Researcher: Which surface of the target, a BppU N-terminal domain-containing protein from Bacillales, does this nanobody cover?

Target: MTARNQNFVMYAGDTVEIEVPVANTDLTGVTIKWAMKRSVKGDNTLYRETPSGIEITDAAAGIFMIKLESIDTKDLIGSFYHEAELMDAIGNVSTIMTGTITIKPSGV

Starting nanobody: QVQLVESGGGLVQAGGSLRLSCVVSGSTIEDYLVGWYRQAPGKQRELVAAINQEGYKLYVDSVKGRFTISKDNAKKTVYLQMNSLKPEDTADYFCNLYLDEGGEDEVWGQGTQVTVSS

The two are predicted to dock like this:
């Protein structure tokens, strides 16, 4: 099940965490990968994979966090596509969310 | 026309808690990105937290673990539960709603003041 249109707006250079609830899914033993790109077909602008930059905070409830550091976004402006994939313990892969992150210049 | 009205601000001692509410009229909230921003005197307005249509949440690091954003779609209300308040959290707090996916069509409330004394 893919949660589409998971859209966010943030300011460039903010350190933020995105909390993602995966409905009806136990995250025990899974690997999560996340990427942000200028376009669906483009190279990764940012990449995260468990446990580096992605923390499963409640496996039974299906909740994980993606951390974006100030250095990752301080020079970025505009609209980016993002997606997350889940790989279970036997290696089955599914896309669990997609959307857009809009990065606005900081307010000066 | 869409209007946002914040409430719940006030004076509180450091370590205390407050719950802010933002009531939206003229629109539903379930399909939109809604968030809390704050502005301290002499500083730029900054993002605090956001919640999207599916209930996905975004927090700035300075409030993570202390603040919780939530919403009630039926009541058209967005909440910010603020725990373990610090003097640095003193600011005017605004809710915001984006009517478009690109973040260009935004509506703001008038704000509610939070003052945290040491």
């Amino acid at each position: 099940m893919t949660a589409r249109n998971q859209n966010f707006v943030m300011y460039a250079g903010d350190t933020v965490e995105i909390e993602v609830p995966v409905a009806n899914t136990d995250l025990t033993g899974v690997t999560i990968k996340w990427a942000m790109k200028r376009s669906v077909k483009g190279d990764n602008t940012l990449y995260r994979e468990t446990p580096s930059g992605i923390e499963i905070t409640d496996a039974a409830a299906g909740i994980f966090m993606i951390k974006l550091e100030s250095i990752d976004t301080k020079d970025l402006i505009g609209s980016f596509y993002h997606e997350a994939e889940l790989m279970d313990a036997i290696g089955n892969v599914s896309t669990i969310m997609t959307g857009t992150i809009t990065i606005k210049p900081s307010g000066v | 026309q869409v209007q946002l009205v914040e409430s719940g601000g006030g004076l509180v001692q450091a370590g205390g808690s407050l719950r802010l509410s933002c009531v939206v009229s003229g629109s539903t909230i379930e399909d939109y990105l809604v968030g809390w921003y704050r502005q301290a005197p002499g500083k730029q307005r900054e993002l605090v937290a956001a919640i999207n249509q599916e209930g996905y949440k975004l927090y700035v690091d300075s409030v993570k673990g202390r603040f919780t954003i939530s919403k009630d779609n039926a009541k058209k209300t967005v909440y910010l539960q603020m725990n373990s308040l610090k003097p640095e959290d003193t600011a005017d707090y605004f809710c915001n709603l984006y009517l478009d996916e690109g973040g260009e069509d935004e509506v703001w409330g008038q704000g509610t003041q939070v003052t945290v004394s040491s």

Modeller: It covers a hydrophobic patch around target Phe8, the preceding loop, a strand edge at Glu17 and Glu19, and the region around Lys104. Numbering is sequential along each chain, not by antibody convention. All structures and outcomes here are computed, not measured. Each mutant is compared with the template, the best design so far.

Researcher: What does Lys57→Val/Gly103→Trp do to the nanobody?

Modeller: Computed binding goes down sharply. In the template, CDR2's Lys57 pairs backbones with target Glu19, and CDR3's Gly103 backbone hydrogen-bonds to target Lys104. The mutant cannot be placed reliably, so its contacts offer no explanation.

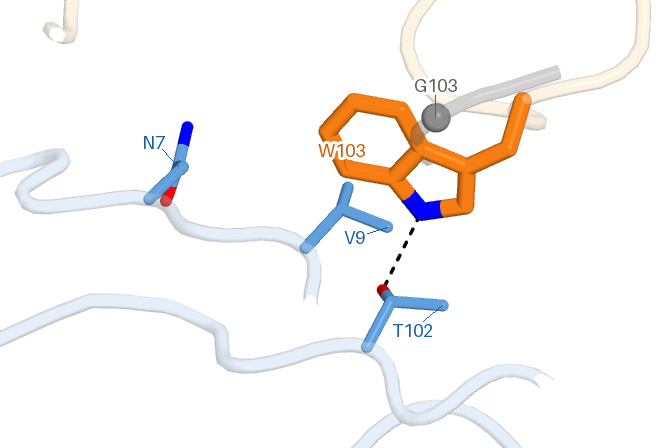
Gly103→Trp near target Asn7, Val9 and Thr102, with old side chains gray, new ones orange and target residues blue. Only one of the repeated predictions is pictured each time, with dashes for its possible hydrogen bonds; the description keeps to bonds found in a majority of the models.

Researcher: And Asn52→Tyr/Glu54→Tyr, in CDR2?

Modeller: It scores far below the template. Asn52 hydrogen-bonds to target Gln6 and touches Phe8; Tyr52 leaves Phe8 and bonds to the target's Asn5 backbone. Tyr54 only grazes Gln6, where glutamate rested. Two rings may be too bulky here.

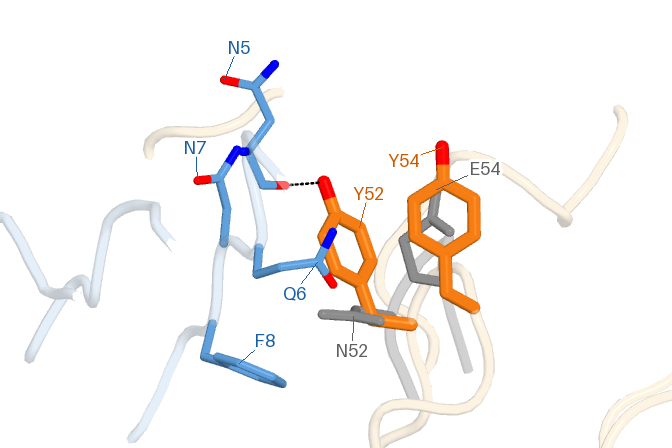
Asn52→Tyr/Glu54→Tyr beside target Asn5, Gln6 and Phe8.

Researcher: What about Asn52→Leu/Gln53→His?

Modeller: Predicted binding is essentially unchanged, so the template stays. Leu52 lies against target Gln6, Asn7 and Phe8. It loses the hydrogen bond to Gln6, but His53 supplies one while keeping glutamine's bond to target Asn5, perhaps compensating.

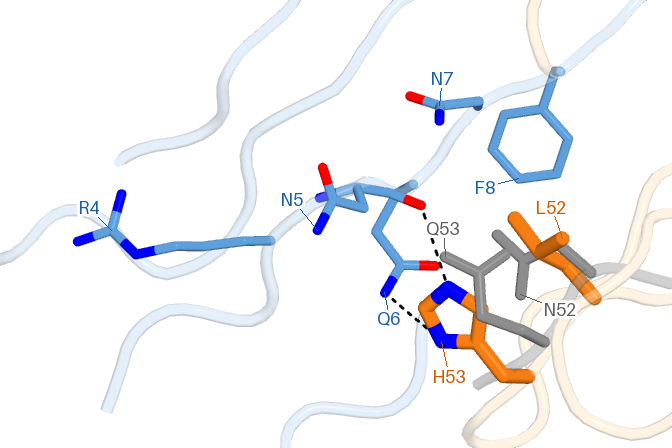
Asn52→Leu/Gln53→His along target Arg4 to Phe8.

Researcher: How does Asn52→Asp/Leu58→Val fare?

Modeller: Predicted binding is greatly reduced, with no dependable pose. The template's Leu58 sits against target Phe8, Val16 and Ile18. Shortening it while putting a charge near Phe8 plausibly suits that hydrophobic patch poorly.

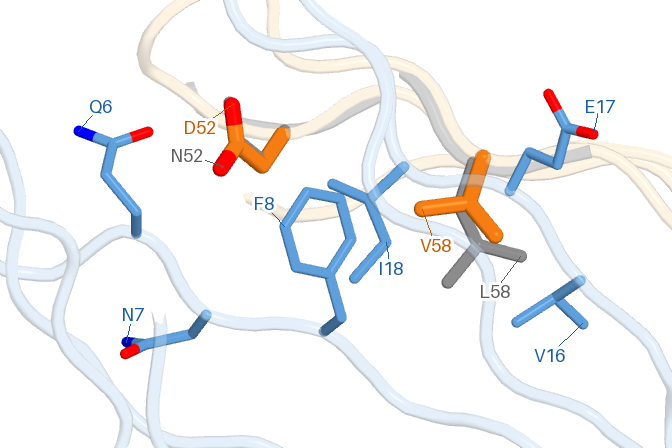
Asn52→Asp/Leu58→Val laid onto the template's pose, near target Phe8, Val16 and Ile18.

Researcher: And Asn52→Met/Glu54→Asp?

Modeller: It is predicted to bind far more weakly. Both original residues contact target Gln6, but the mutant's placement is too uncertain to show what replaces those contacts.

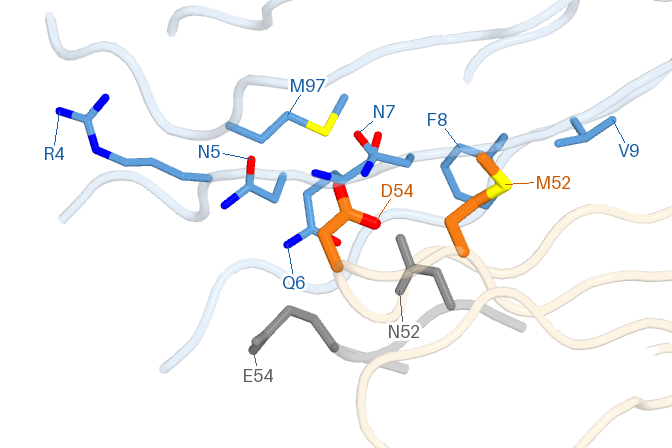
Asn52→Met/Glu54→Asp laid onto the template's pose, near target Gln6 and Phe8.

Researcher: What happens with Tyr59→Gly/Glu106→Asp?

Modeller: Computed binding goes down steeply. Gly59 keeps the backbone pairing with target Glu17, and Asp106 the salt bridge to target Lys104, but binder Gly103 loses its bond to that lysine. Glycine may loosen the paired strand, or the shorter acid may shift CDR3.

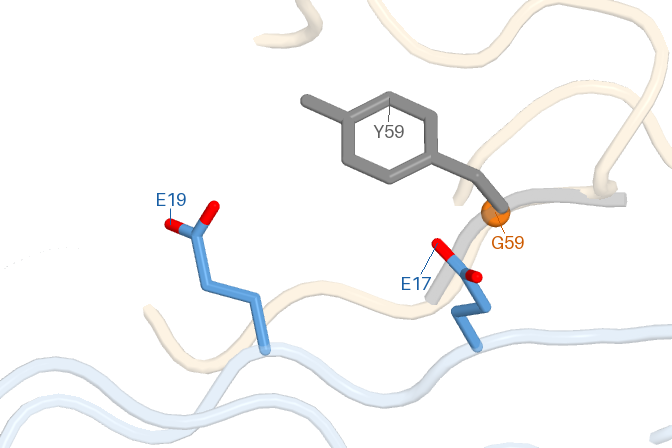
Tyr59→Gly opposite target Glu17 and Glu19.

Researcher: And Leu33→Phe/Gly103→Asp?

Modeller: This scores far below the template. In CDR1, Phe33 meets target Phe8 and Val9 as leucine does, while Asp103 loses the backbone bond to target Lys104. Either crowding or that lost bond could be responsible.

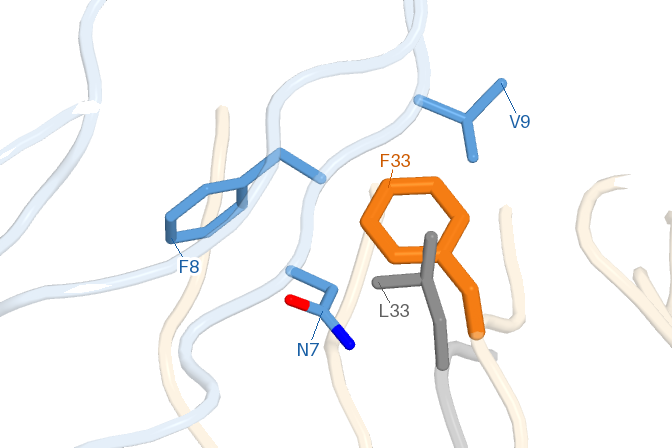
Leu33→Phe beside target Phe8 and Val9.

Researcher: What of Leu58→Val/Tyr59→Asn?

Modeller: Predicted binding is much reduced. Val58 touches the same hydrophobic residues and Asn59 still pairs with target Glu17. Binder Leu47 leaves target Met10, but that also happens in the neutral mutant, so the contacts explain little.

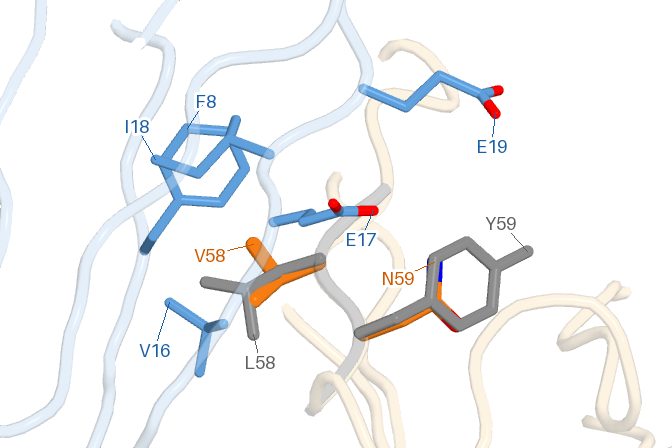
Leu58→Val/Tyr59→Asn near target Phe8, Val16, Glu17 and Ile18.

Researcher: And Tyr59→Asp/Tyr98→Trp?

Modeller: It is predicted to bind much more weakly. Trp98 keeps target Val9 and adds Tyr11 and Lys104, but Asp59 puts negative charge beside target Glu17, and binder Asp61 loses its backbone bond to target Thr15. Repulsion may unsettle the strand pairing.

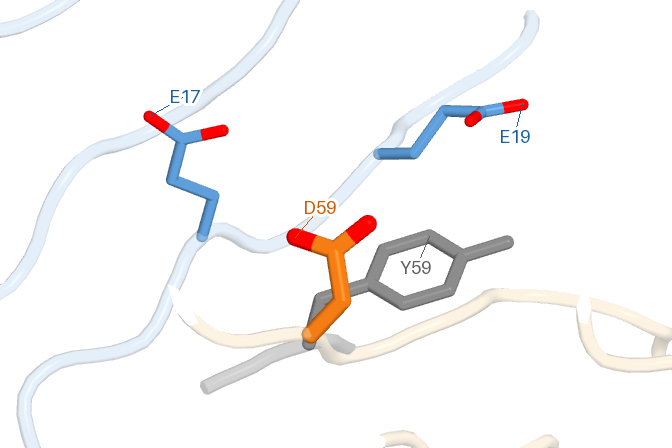
Tyr59→Asp opposite target Glu17 and Glu19.

Researcher: How about Asn52→Ala/Gly102→Tyr?

Modeller: Computed binding goes up, making this the template. Ala52 keeps target Phe8 without the hydrogen bond to Gln6. Where Gly102 only brushed target Thr102, tyrosine rests on target Ser79, and binder Glu101 gains contact with target Asn7. Added CDR3 packing may help, though neither swap is isolated.

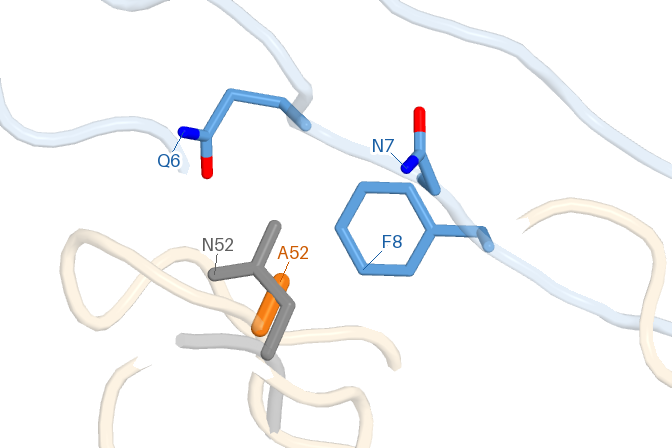
Asn52→Ala beside target Gln6, Asn7 and Phe8.

Researcher: What does Tyr59→Arg/Tyr98→Phe do?

Modeller: It scores far below the new template. Arg59 adds salt bridges to target Glu17 and Glu19, and Phe98 retains target Val9. However, binder Leu58 loses target Ile18, and binder Leu47 loses target Met10 and Tyr11. The charge pairs may not repay the lost packing.

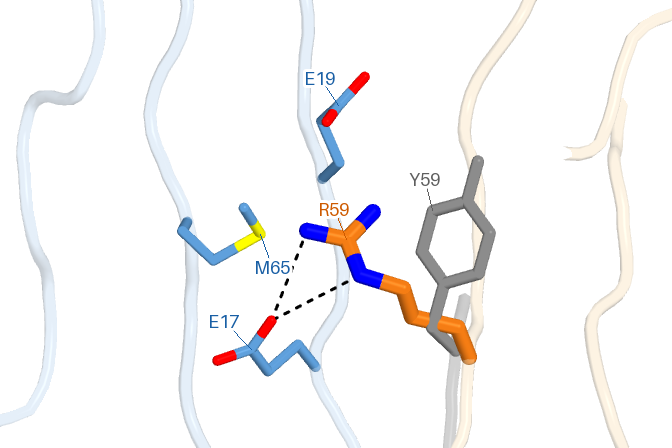
Tyr59→Arg near target Glu17, Glu19 and Met65.

Researcher: And Tyr56→Val/Glu101→Pro?

Modeller: Predicted binding is improved, and both swaps carry forward. Val56 gives up target Ala3 and Pro21 but holds Gln6, Phe8, Val20 and Met97. Pro101 preserves the contact with target Asn7 and the backbone bond to Thr100. A compact hydrophobe may fit better, or proline may steady CDR3.

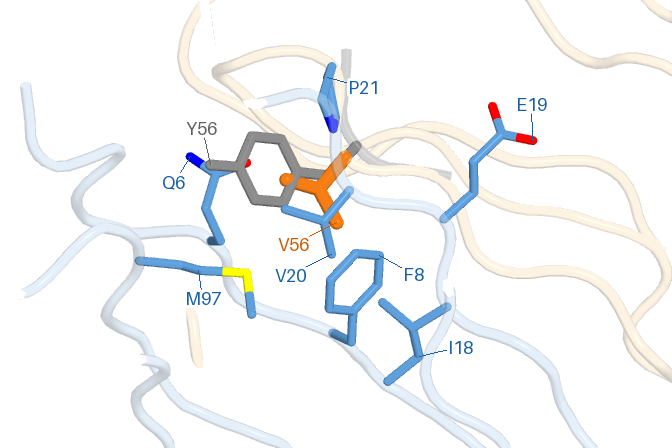
Tyr56→Val among target Gln6, Phe8, Val20 and Met97.

Researcher: What about Val56→Gln/Pro101→Ser?

Modeller: Computed binding goes down. Gln56 touches the same residues as valine, and Ser101 adds a hydrogen bond to target Asn7. The cost may be a polar amide in hydrophobic surroundings, or a looser loop.

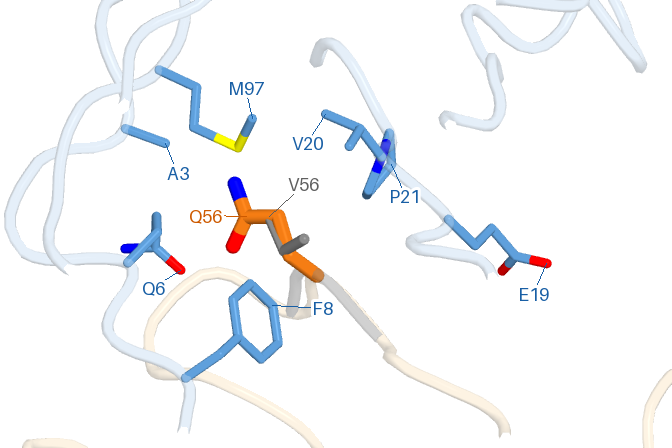
Val56→Gln among target Phe8, Val20 and Met97.

Researcher: And Ala50→Gly/Leu58→Phe?

Modeller: Predicted binding is sharply reduced. Gly50 loses alanine's faint touch on target Phe8. Phe58 keeps leucine's partners, but binder Ala52 and Val56 both lose Phe8, suggesting disturbed packing around that ring.

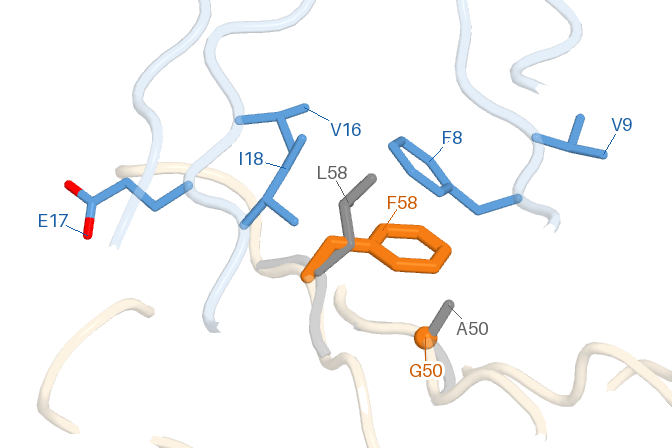
Ala50→Gly/Leu58→Phe near target Phe8, Val16 and Ile18.

Researcher: How does Leu33→Phe/Gly55→Leu fare?

Modeller: It scores far below the template. Phe33 retains target Phe8 and Val9, and position 55 remains peripheral, but binder Ala52 loses target Gln6 and Phe8. Both Phe33 mutants fare badly, hinting that the ring is too large.

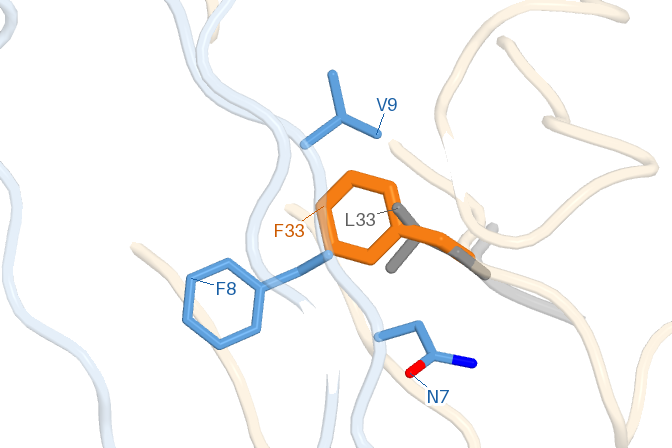
Leu33→Phe next to target Asn7, Phe8 and Val9.

Researcher: And Gln53→Ser/Glu54→Leu?

Modeller: This is predicted to bind more tightly and becomes the template. Ser53 keeps the bond to the target's Asn5 backbone and adds one to Gln6. Leu54 retains glutamate's contacts with target Ala3 and Gln6. The extra bond or uncharged packing could account for the gain.

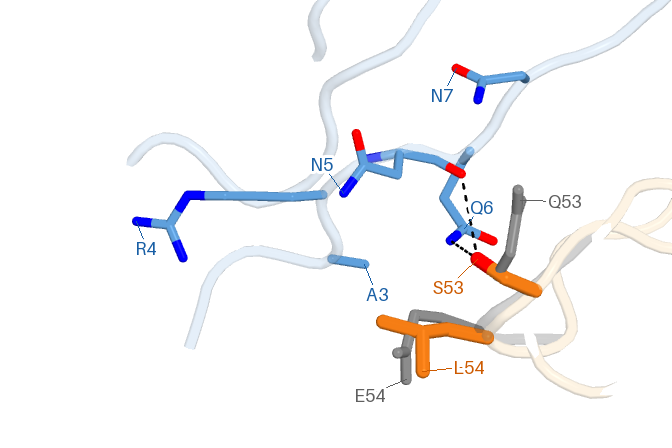
Gln53→Ser/Glu54→Leu beside target Ala3, Asn5 and Gln6.

Researcher: What about Ser53→Gly/Leu58→Tyr?

Modeller: Computed binding goes down a long way. Gly53 forfeits serine's bonds to target Asn5 and Gln6. Tyr58 keeps leucine's partners and bonds to the target's Val9 backbone, apparently too little to offset those losses or its own bulk.

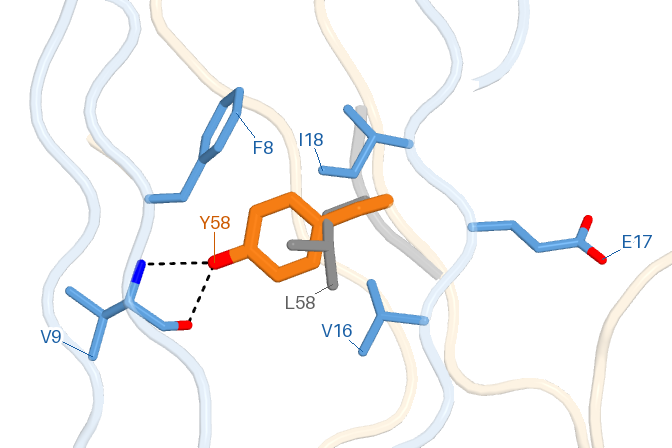
Leu58→Tyr near target Phe8, Val9, Val16 and Ile18.

Researcher: Which design comes out best?

Modeller: The one carrying Asn52→Ala/Gln53→Ser/Glu54→Leu/Tyr56→Val/Glu101→Pro/Gly102→Tyr. It scores far above the start, with a confidently predicted interface.

Its sequence: QVQLVESGGGLVQAGGSLRLSCVVSGSTIEDYLVGWYRQAPGKQRELVAAIASLGVKLYVDSVKGRFTISKDNAKKTVYLQMNSLKPEDTADYFCNLYLDPYGEDEVWGQGTQVTVSS

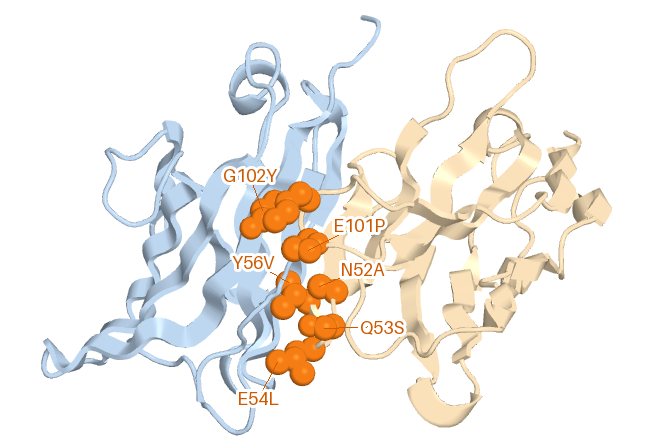
The final complex, with the target pale blue, the binder pale orange and changed side chains as orange spheres.

Researcher: So what does this target want from a binder?

Modeller: The predictions favor small to medium hydrophobic side chains around target Phe8: binder Leu33, Ala52, Val56 and Leu58. Against the target's N-terminal loop, they favor a small hydrogen-bonding residue at binder position 53 and leucine at 54.

Binder Lys57, Tyr59 and Asp61 pair backbones with the target's strand edge, while Asp61 and Lys64 form salt bridges to target Lys67 and Glu17. In CDR3, the favored arrangement has rigid Pro101, aromatic Tyr102 over target Ser79 and Thr100, and binder Gly103 and Glu106 holding target Lys104.

The predictions argue against phenylalanine at binder position 33, resizing Leu58, or replacing Tyr59 or Gly103. Every swap comes paired, so these preferences remain inferences, but new polar bonds repeatedly fail to rescue mutants that lose existing packing.